# Side-chain swaps in a minibinder against a PepSY domain protein

Target, a PepSY domain-containing protein from Cyanobacteriota: MVTLVVCLVCVHSAPAHAQTTLSSDSRVQLKGIGPVRVGMTVNEAKQAAGVPLVRVENAYGEEGDACYSLSAQGVPGLGFMVTDGRIARVEVGRESSIKTLSGAGIGSTEAQIQQLYPGQIVSTPHEYFDGGKYLTFIPKDEADKTFRVIFETDKGRVIEYRAGKLPEVQYIEGCA

Starting minibinder, 66 residues: PSSQNVKVKPELVEIGGKRVVIVTVKNLSGEPLSDSHQRRLADQILWKLRDNLRENRVDEVIFIFT

A model of the two together, with the target as the first chain:
């Protein structure tokens, strides 16, 4: 007797945090990271993340609620931009080991980025770093055309990257 | 509130034996930047430049908002 049992109602698992909790093993996608998706409200994202998402305060003055940053506690280098109460982009900083689904990440060479995303990278000069680049992934599917992944390079290697919706994903100075 | 409304140009110069980075921030928005906004931009720009400033042994950074 061979019984194929597909238990769609057995989603409740005792070690639930290992599969749905944000961690350094989570992978960045065009529209989010792990359980957190662009377009979620902050409350939805906090419930989905499995770790605290904490607002980062500006050191020089009050910021309004129109644009601000969240940090993922316990996940080094992972943050989010919030605009109008919703997740607009995922941000991966220098000390992060987080990679994209394709394996791109901090320390990837410019050539590796081109090879991971053939025919879909637009390279432009970095505004700040002589010889640095913005490497912009542009999706081909019409449903995805308002989204980007942007890698910033210095000395030929990725030093930070972000994924999210236009126009916010293009903001070089964040909410500033 | 878009950061694409500014153009940032850092330049390393030597003044009186000191290595100085002059950061020109051109406001393209058509609206004046408040003092608070200018300080937030300066903070973000310094953060992005932090390794390059250290590597070049920069003594001072001067911001010019235009």
């Amino acid at each position: 007797m061979v019984t194929l049992v597909v238990c769609l109602v057995c989603v409740h698992s005792a070690p639930a945090h290992a599969q749905t909790t944000l961690s350094s093993d989570s992978r960045v996608q065009l529209k989010g990271i792990g359980p957190v998706r662009v377009g979620m409200t902050v409350n939805e994202a906090k419930q989905a993340a499995g770790v605290p998402l904490v607002r980062v305060e500006n050191a020089y003055g009050e910021e309004g609620d129109a644009c601000y940053s969240l940090s993922a506690q316990g996940v080094p280098g992972l943050g989010f931009m919030v605009t109008d109460g919703r997740i607009a982009r995922v941000e991966v900083g220098r000390e992060s080991s987080i990679k994209t689904l394709s394996g791109a990440g901090i320390g990837s060479t410019e050539a590796q980025i081109q090879q991971l995303y053939p025919g879909q990278i637009v390279s432009t000069p970095h505004e700040y770093f002589d010889g640095g680049k913005y490497l912009t992934f542009i999706p081909k599917d019409e449903a995805d055309k308002t989204f980007r992944v942007i890698f910033e390079t210095d000395k030929g290697r990725v030093i930070e990257y972000r994924a999210g919706k236009l126009p916010e994903v293009q903001y070089i100075e964040g909410c500033a | 509130p878009s950061s694409q409304n500014v153009k940032v140009k850092p330049e390393l110069v030597e003044i009186g034996g000191k290595r100085v980075v002059i950061v020109t921030v051109k406001n393209l928005s058509g609206e004046p930047l408040s003092d608070s906004h200018q300080r937030r931009l300066a903070d973000q720009i310094l953060w992005k430049l932090r390794d390059n400033l250290r590597e070049n042994r920069v003594d001072e950074v001067i911001f010019i908002f235009t």

The target site has exposed aromatic rings (Tyr60, Tyr128, Phe129), an acidic group (Glu152, Asp154, Glu160), basic Arg94 and Lys155, and a tail running from Gln170 to Ala176. The binder meets it with its N-terminal loop, first strand and first helix. Structures and effects on binding are all computed by a prediction model, not measured. Each step starts from the best design so far, called the reference, and is compared with it.

## The helix face

Step 1 makes the helix swaps R40H and R50E, and predicted binding is greatly reduced. In the reference, Arg40 lies against target Asn58, and Arg50 sits near the like charge of target Arg94. Glutamate might seem a better neighbour for Arg94, but the variant cannot be placed reliably, so its contacts offer no explanation.

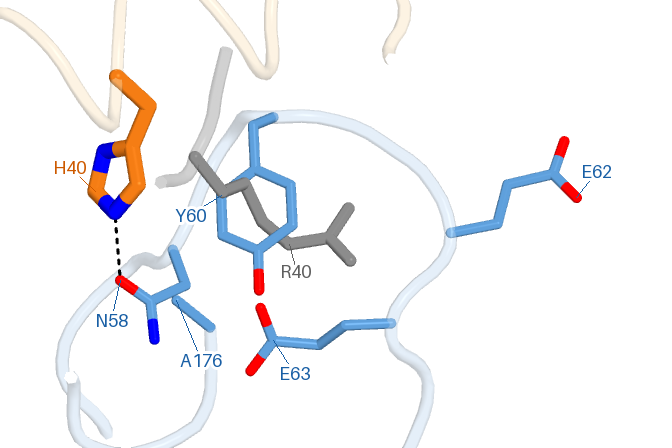
R40H near target Asn58 and Tyr60, with the old side chain gray, the new one orange and target residues blue. The close-ups each come from a single predicted structure, whose polar contacts are dashed; the text follows the consensus of the predictions, so the two can differ.

Step 2, Q44F in the helix, ranks higher. Gln44 touches target Glu173 and Ala176; phenylalanine keeps both and reaches Tyr128 and Ile172. Covering these largely nonpolar side chains with a ring probably explains the gain, though binder Lys7 also picks up a salt bridge to target Glu127. This becomes the reference.

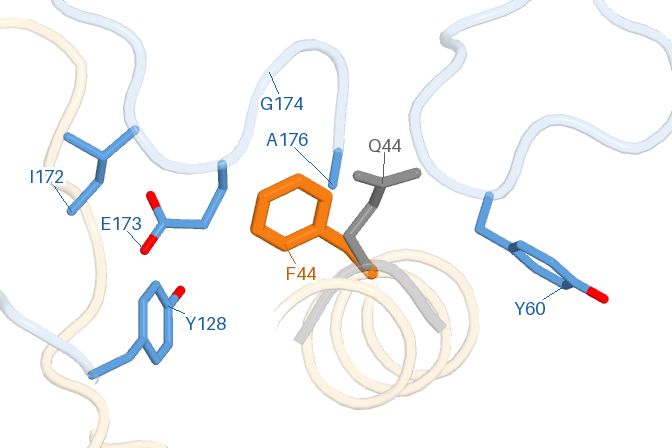
Q44F among target Tyr128, Ile172, Glu173 and Ala176.

Step 3 combines D43N, F44P and D51E in the helix, giving a much poorer predicted binder. Asn43 still rests on target Tyr60, but Pro44 only grazes the target, and Glu51 touches target Arg94 without the salt bridge Asp51 makes. Proline removes the ring and tends to disrupt helices, making it a likely, though unproven, cause.

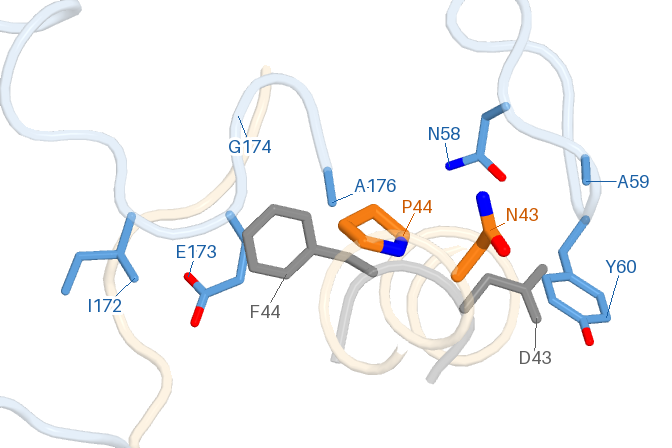
F44P and D43N with target Tyr60, Ile172 and Glu173.

Step 4, H37R with D43F, is predicted to be helpful. Asp43 contacts only target Tyr60, while Phe43 also covers Ala59, plausibly a better match for that uncharged loop surface. Arg37, like the histidine, merely brushes target Ala176, and binder Ser3 gains a hydrogen bond to the backbone of target Ile172. Neither swap is tested alone, and both carry forward.

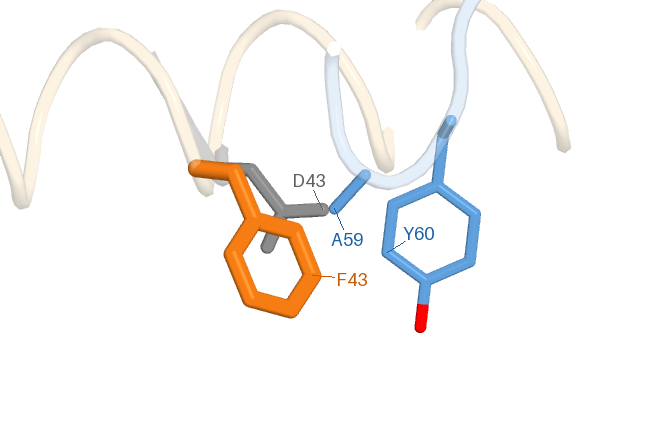
D43F beside target Ala59 and Tyr60.

## The N-terminus and first strand

Step 5 is P1M, and predicted binding is essentially unchanged. Pro1 hardly reaches target Tyr171, whereas methionine settles against target Cys67 and Cys175. Extra contact at a potentially mobile chain end may be worth little. The reference keeps proline.

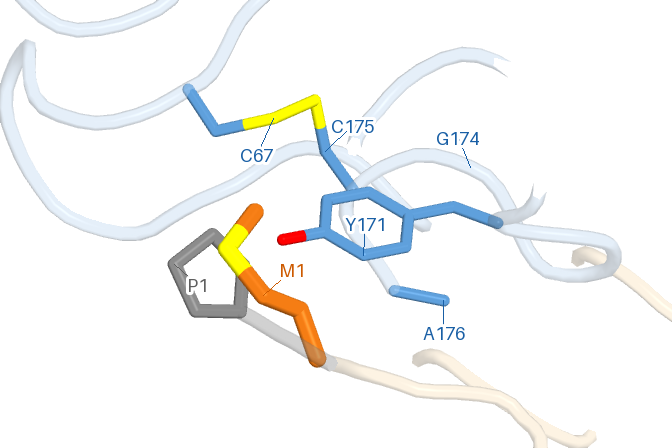
P1M near target Cys67, Tyr171 and Cys175.

Step 6 pairs V8P in the strand with R50K in the helix, and computed binding goes down. Pro8 still touches target Tyr128 but loses valine's backbone hydrogen bond to target Glu127, consistent with proline having no amide hydrogen. Lys50 leaves a positive charge near target Arg94 while giving up arginine's packing there. Either loss could matter, and neither swap is kept.

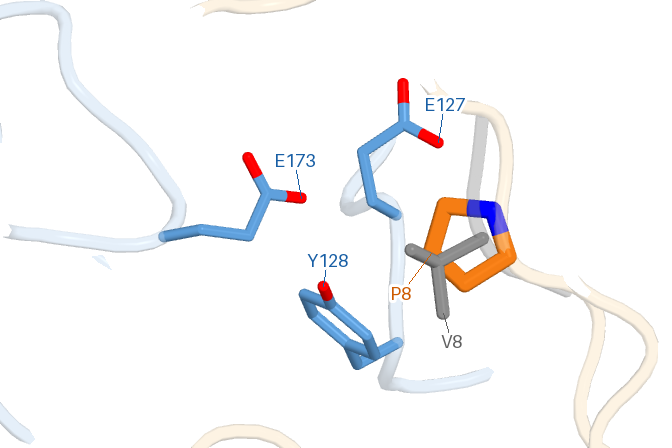
V8P beside target Glu127 and Tyr128.

Step 7, P10Q in the strand, is predicted to be harmless. Proline leans on target Tyr128, while glutamine hydrogen-bonds to that residue's backbone, and binder Leu49 gains contact with the same tyrosine. The trade appears about even, so the reference stands.

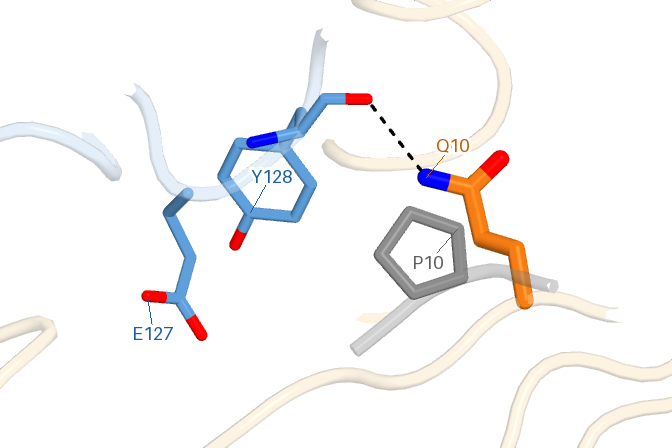
P10Q with target Glu127 and Tyr128.

## Along the helix, from target Tyr60 to the acidic group

Step 8 introduces R37V and F43V, and the design ranks lower. Val37 has no lasting target contact, while Val43 still meets target Ala59 and Tyr60. Binder Ser3 loses its bond to target Ile172, although Arg39 gains a salt bridge to target Glu62. Valine's small size and poor helix preference may both contribute; the contacts alone do not settle it.

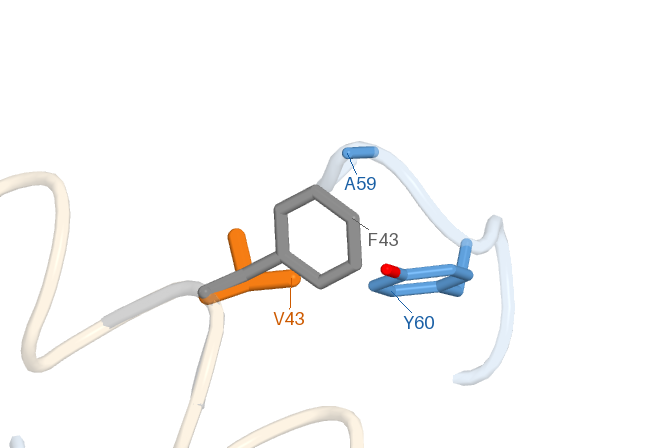
F43V next to target Ala59 and Tyr60.

Step 9, P1V with K48N, is predicted to be very harmful. The reference Lys48 lies along target Tyr128 and Phe129 and forms salt bridges with Glu152 and Glu160. Short, neutral asparagine cannot do both jobs, and the variant has no dependable binding position. Since Pro1 scarcely touches the target here, losing the lysine is the likelier cause.

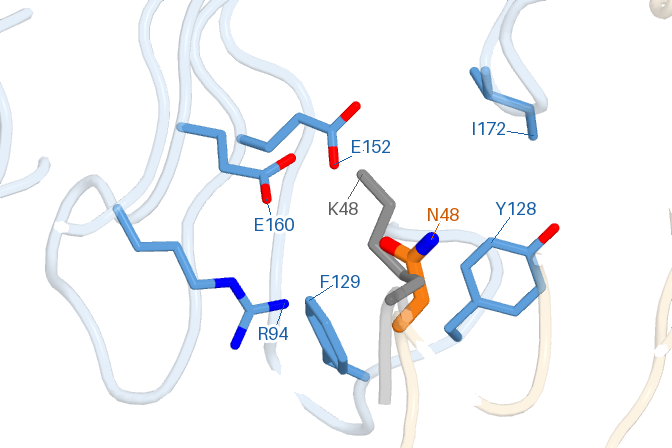
K48N among target Tyr128, Phe129, Glu152 and Glu160.

Step 10 makes I45W and N52Y, and computed binding goes down sharply. Ile45 sits against target Tyr128, and Asn52 touches target Phe129 while hydrogen-bonding to Asp154. The large replacements may crowd this face of the helix, but the modelled complex is too uncertain to show it. The reference is still the design from step 4.

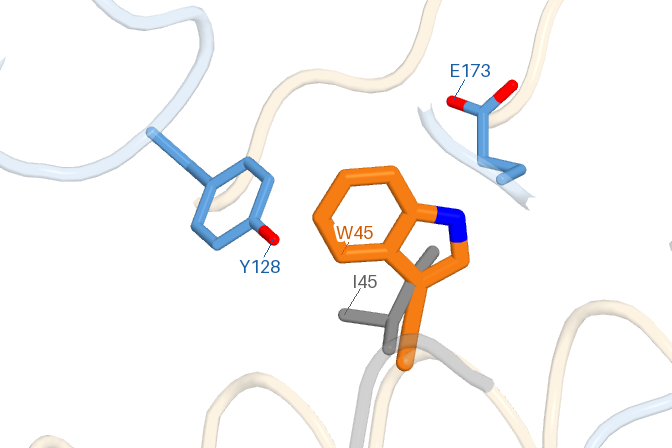
I45W near target Tyr128 and Glu173.

## The N-terminal loop and helix around the target's tail

Step 11 brings Q4R, Q38M and N52H together and yields a better predicted binder. Gln4 only skims target Gln170, whereas Arg4 forms a salt bridge with target Glu63, lies against Tyr171 and hydrogen-bonds to the Ala176 backbone. His52 preserves asparagine's contacts with target Phe129 and Asp154 and adds packing against the latter. Binder position 38 makes no stable contact before or after.

The binder's loop also rearranges: Pro1 meets target Tyr134 and Ile150, and Ser2 pairs backbones with target Gln170. Meanwhile, Val8 loses its bond to target Glu127, and Phe43 leaves target Ala59. Arginine's reach and charge are a plausible source of the gain, but no swap is isolated. All three enter the reference.

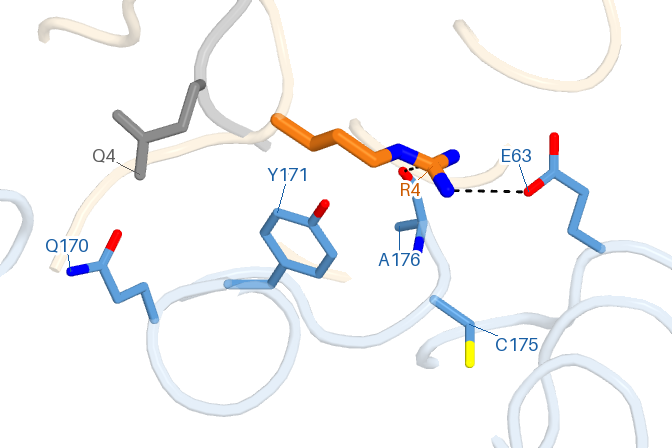
Q4R with target Glu63, Tyr171 and Ala176.

Step 12, P1M with F44R, ranks far lower. Met1 retains proline's partners and adds target Gln170 and Ile172. Arg44 hydrogen-bonds to the backbone of target Glu173 but gives up phenylalanine's contact with Ile172, and binder Lys48 comes off target Phe129. A charge in place of the ring is the likelier problem, since P1M alone is neutral in step 5, albeit with the loop placed differently.

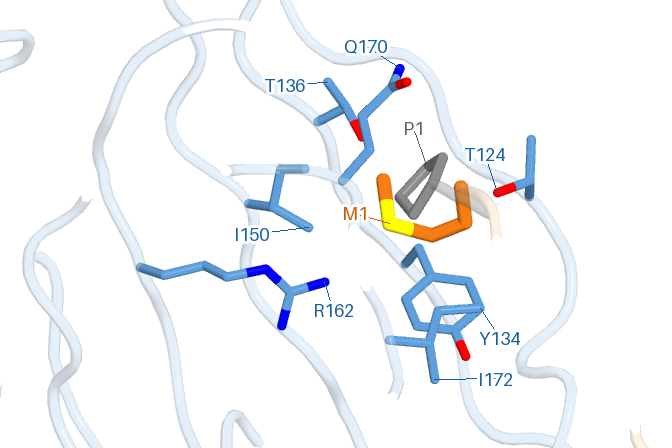
P1M among target Tyr134, Ile150, Gln170 and Ile172.

With L41F and E55S in step 13, predicted binding is strongly reduced. Phe41 touches target Glu173 and Ala176 just as leucine does, while Ser55 loses glutamate's salt bridge to target Lys155. Binder Pro1 and Ser2 also lose the contacts gained in step 11. The missing charge pair, or added helix bulk disturbing the loop, could be responsible.

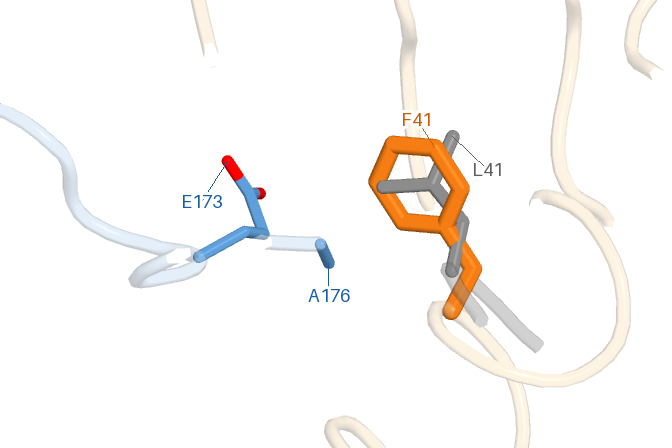
L41F beside target Glu173 and Ala176.

Step 14 applies R37M and K48F, and the result is a far poorer predicted binder. Arg37 by now hydrogen-bonds to the backbone of target Ala176, which a methionine side chain cannot do. Phenylalanine might suit the rings around binder Lys48, but cannot replace its salt bridges to target Glu152 and Glu160. No trustworthy placement emerges, echoing step 9 and again suggesting that the lysine matters.

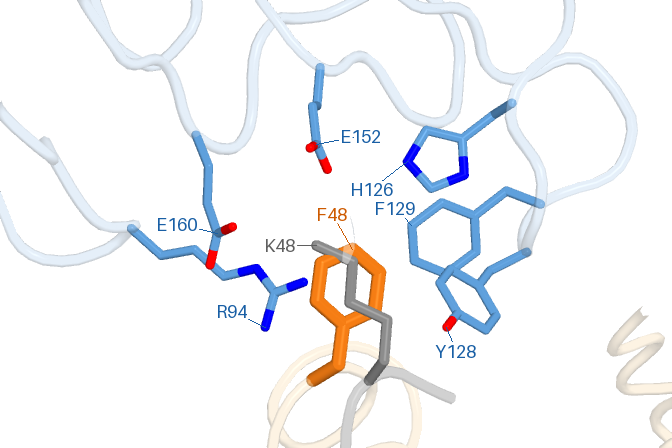
K48F with target Tyr128, Phe129, Glu152 and Glu160.

Step 15 combines P1Y, S3K and L49V and ranks much lower. Tyr1 leaves target Tyr134 and Ile150 for Glu62, Cys67, Tyr171 and Cys175. Lys3 loses serine's hydrogen bond to target Glu173, while Val49 still touches target Tyr128. Binder Ser2 loses its backbone pairing, and Arg4 exchanges target Glu63 for other glutamates. The displaced loop may explain the drop, though the smaller helix residue could contribute.

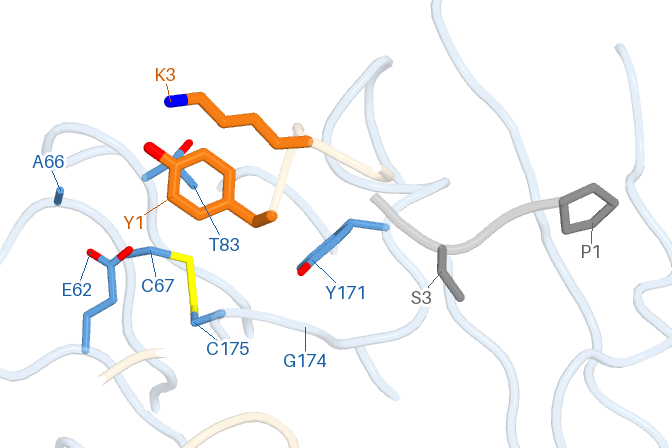
P1Y and S3K near target Glu62, Cys67, Tyr171 and Cys175, with the old binder laid onto the new pose.

## The whole interface

The best design comes from step 11 and ranks far above the start, with a confidently predicted interface. It carries Q4R, H37R, Q38M, D43F, Q44F and N52H.

Final sequence: PSSRNVKVKPELVEIGGKRVVIVTVKNLSGEPLSDSRMRRLAFFILWKLRDHLRENRVDEVIFIFT

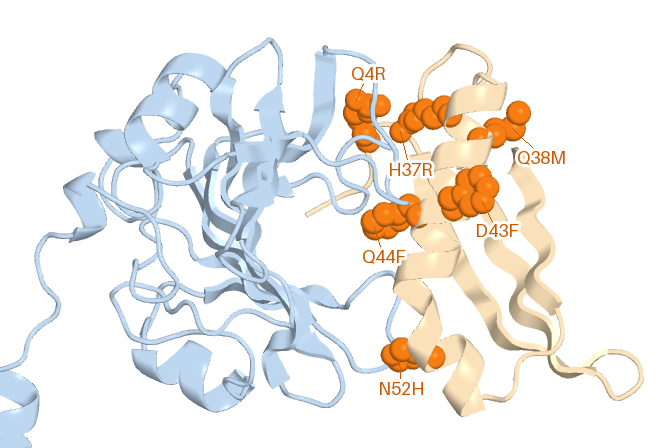
The final complex, with the target pale blue, the binder pale orange and side chains that differ from the start as orange spheres.

The predictions favor phenylalanine at binder position 44, against target Ile172 and Glu173; this is the only gain traced to a single swap. They also favor keeping Lys48, whose long side chain passes the target's aromatic rings to reach Glu152 and Glu160. Nonpolar Val8, Pro10, Ile45 and Leu49 surround target Tyr128.

On the less direct evidence of combined swaps, the predictions favor a hydrogen-bonding histidine at 52 for target Asp154, Asp51 and Glu55 opposite target Arg94 and Lys155, and arginines at 4 and 37 by the target's tail. Small residues at binder positions 1 to 3 go with backbone pairing along that tail. Met38 and Phe43 have no clear contact role in the final complex.

Designs rank lower when they put proline at binder position 8 or 44, arginine at 44 or valines at 37 and 43, replace Arg50, remove the salt bridges above, or add large rings at 41, 45 and 52. Each of these changes comes with other swaps, so its own share of the predicted loss is uncertain.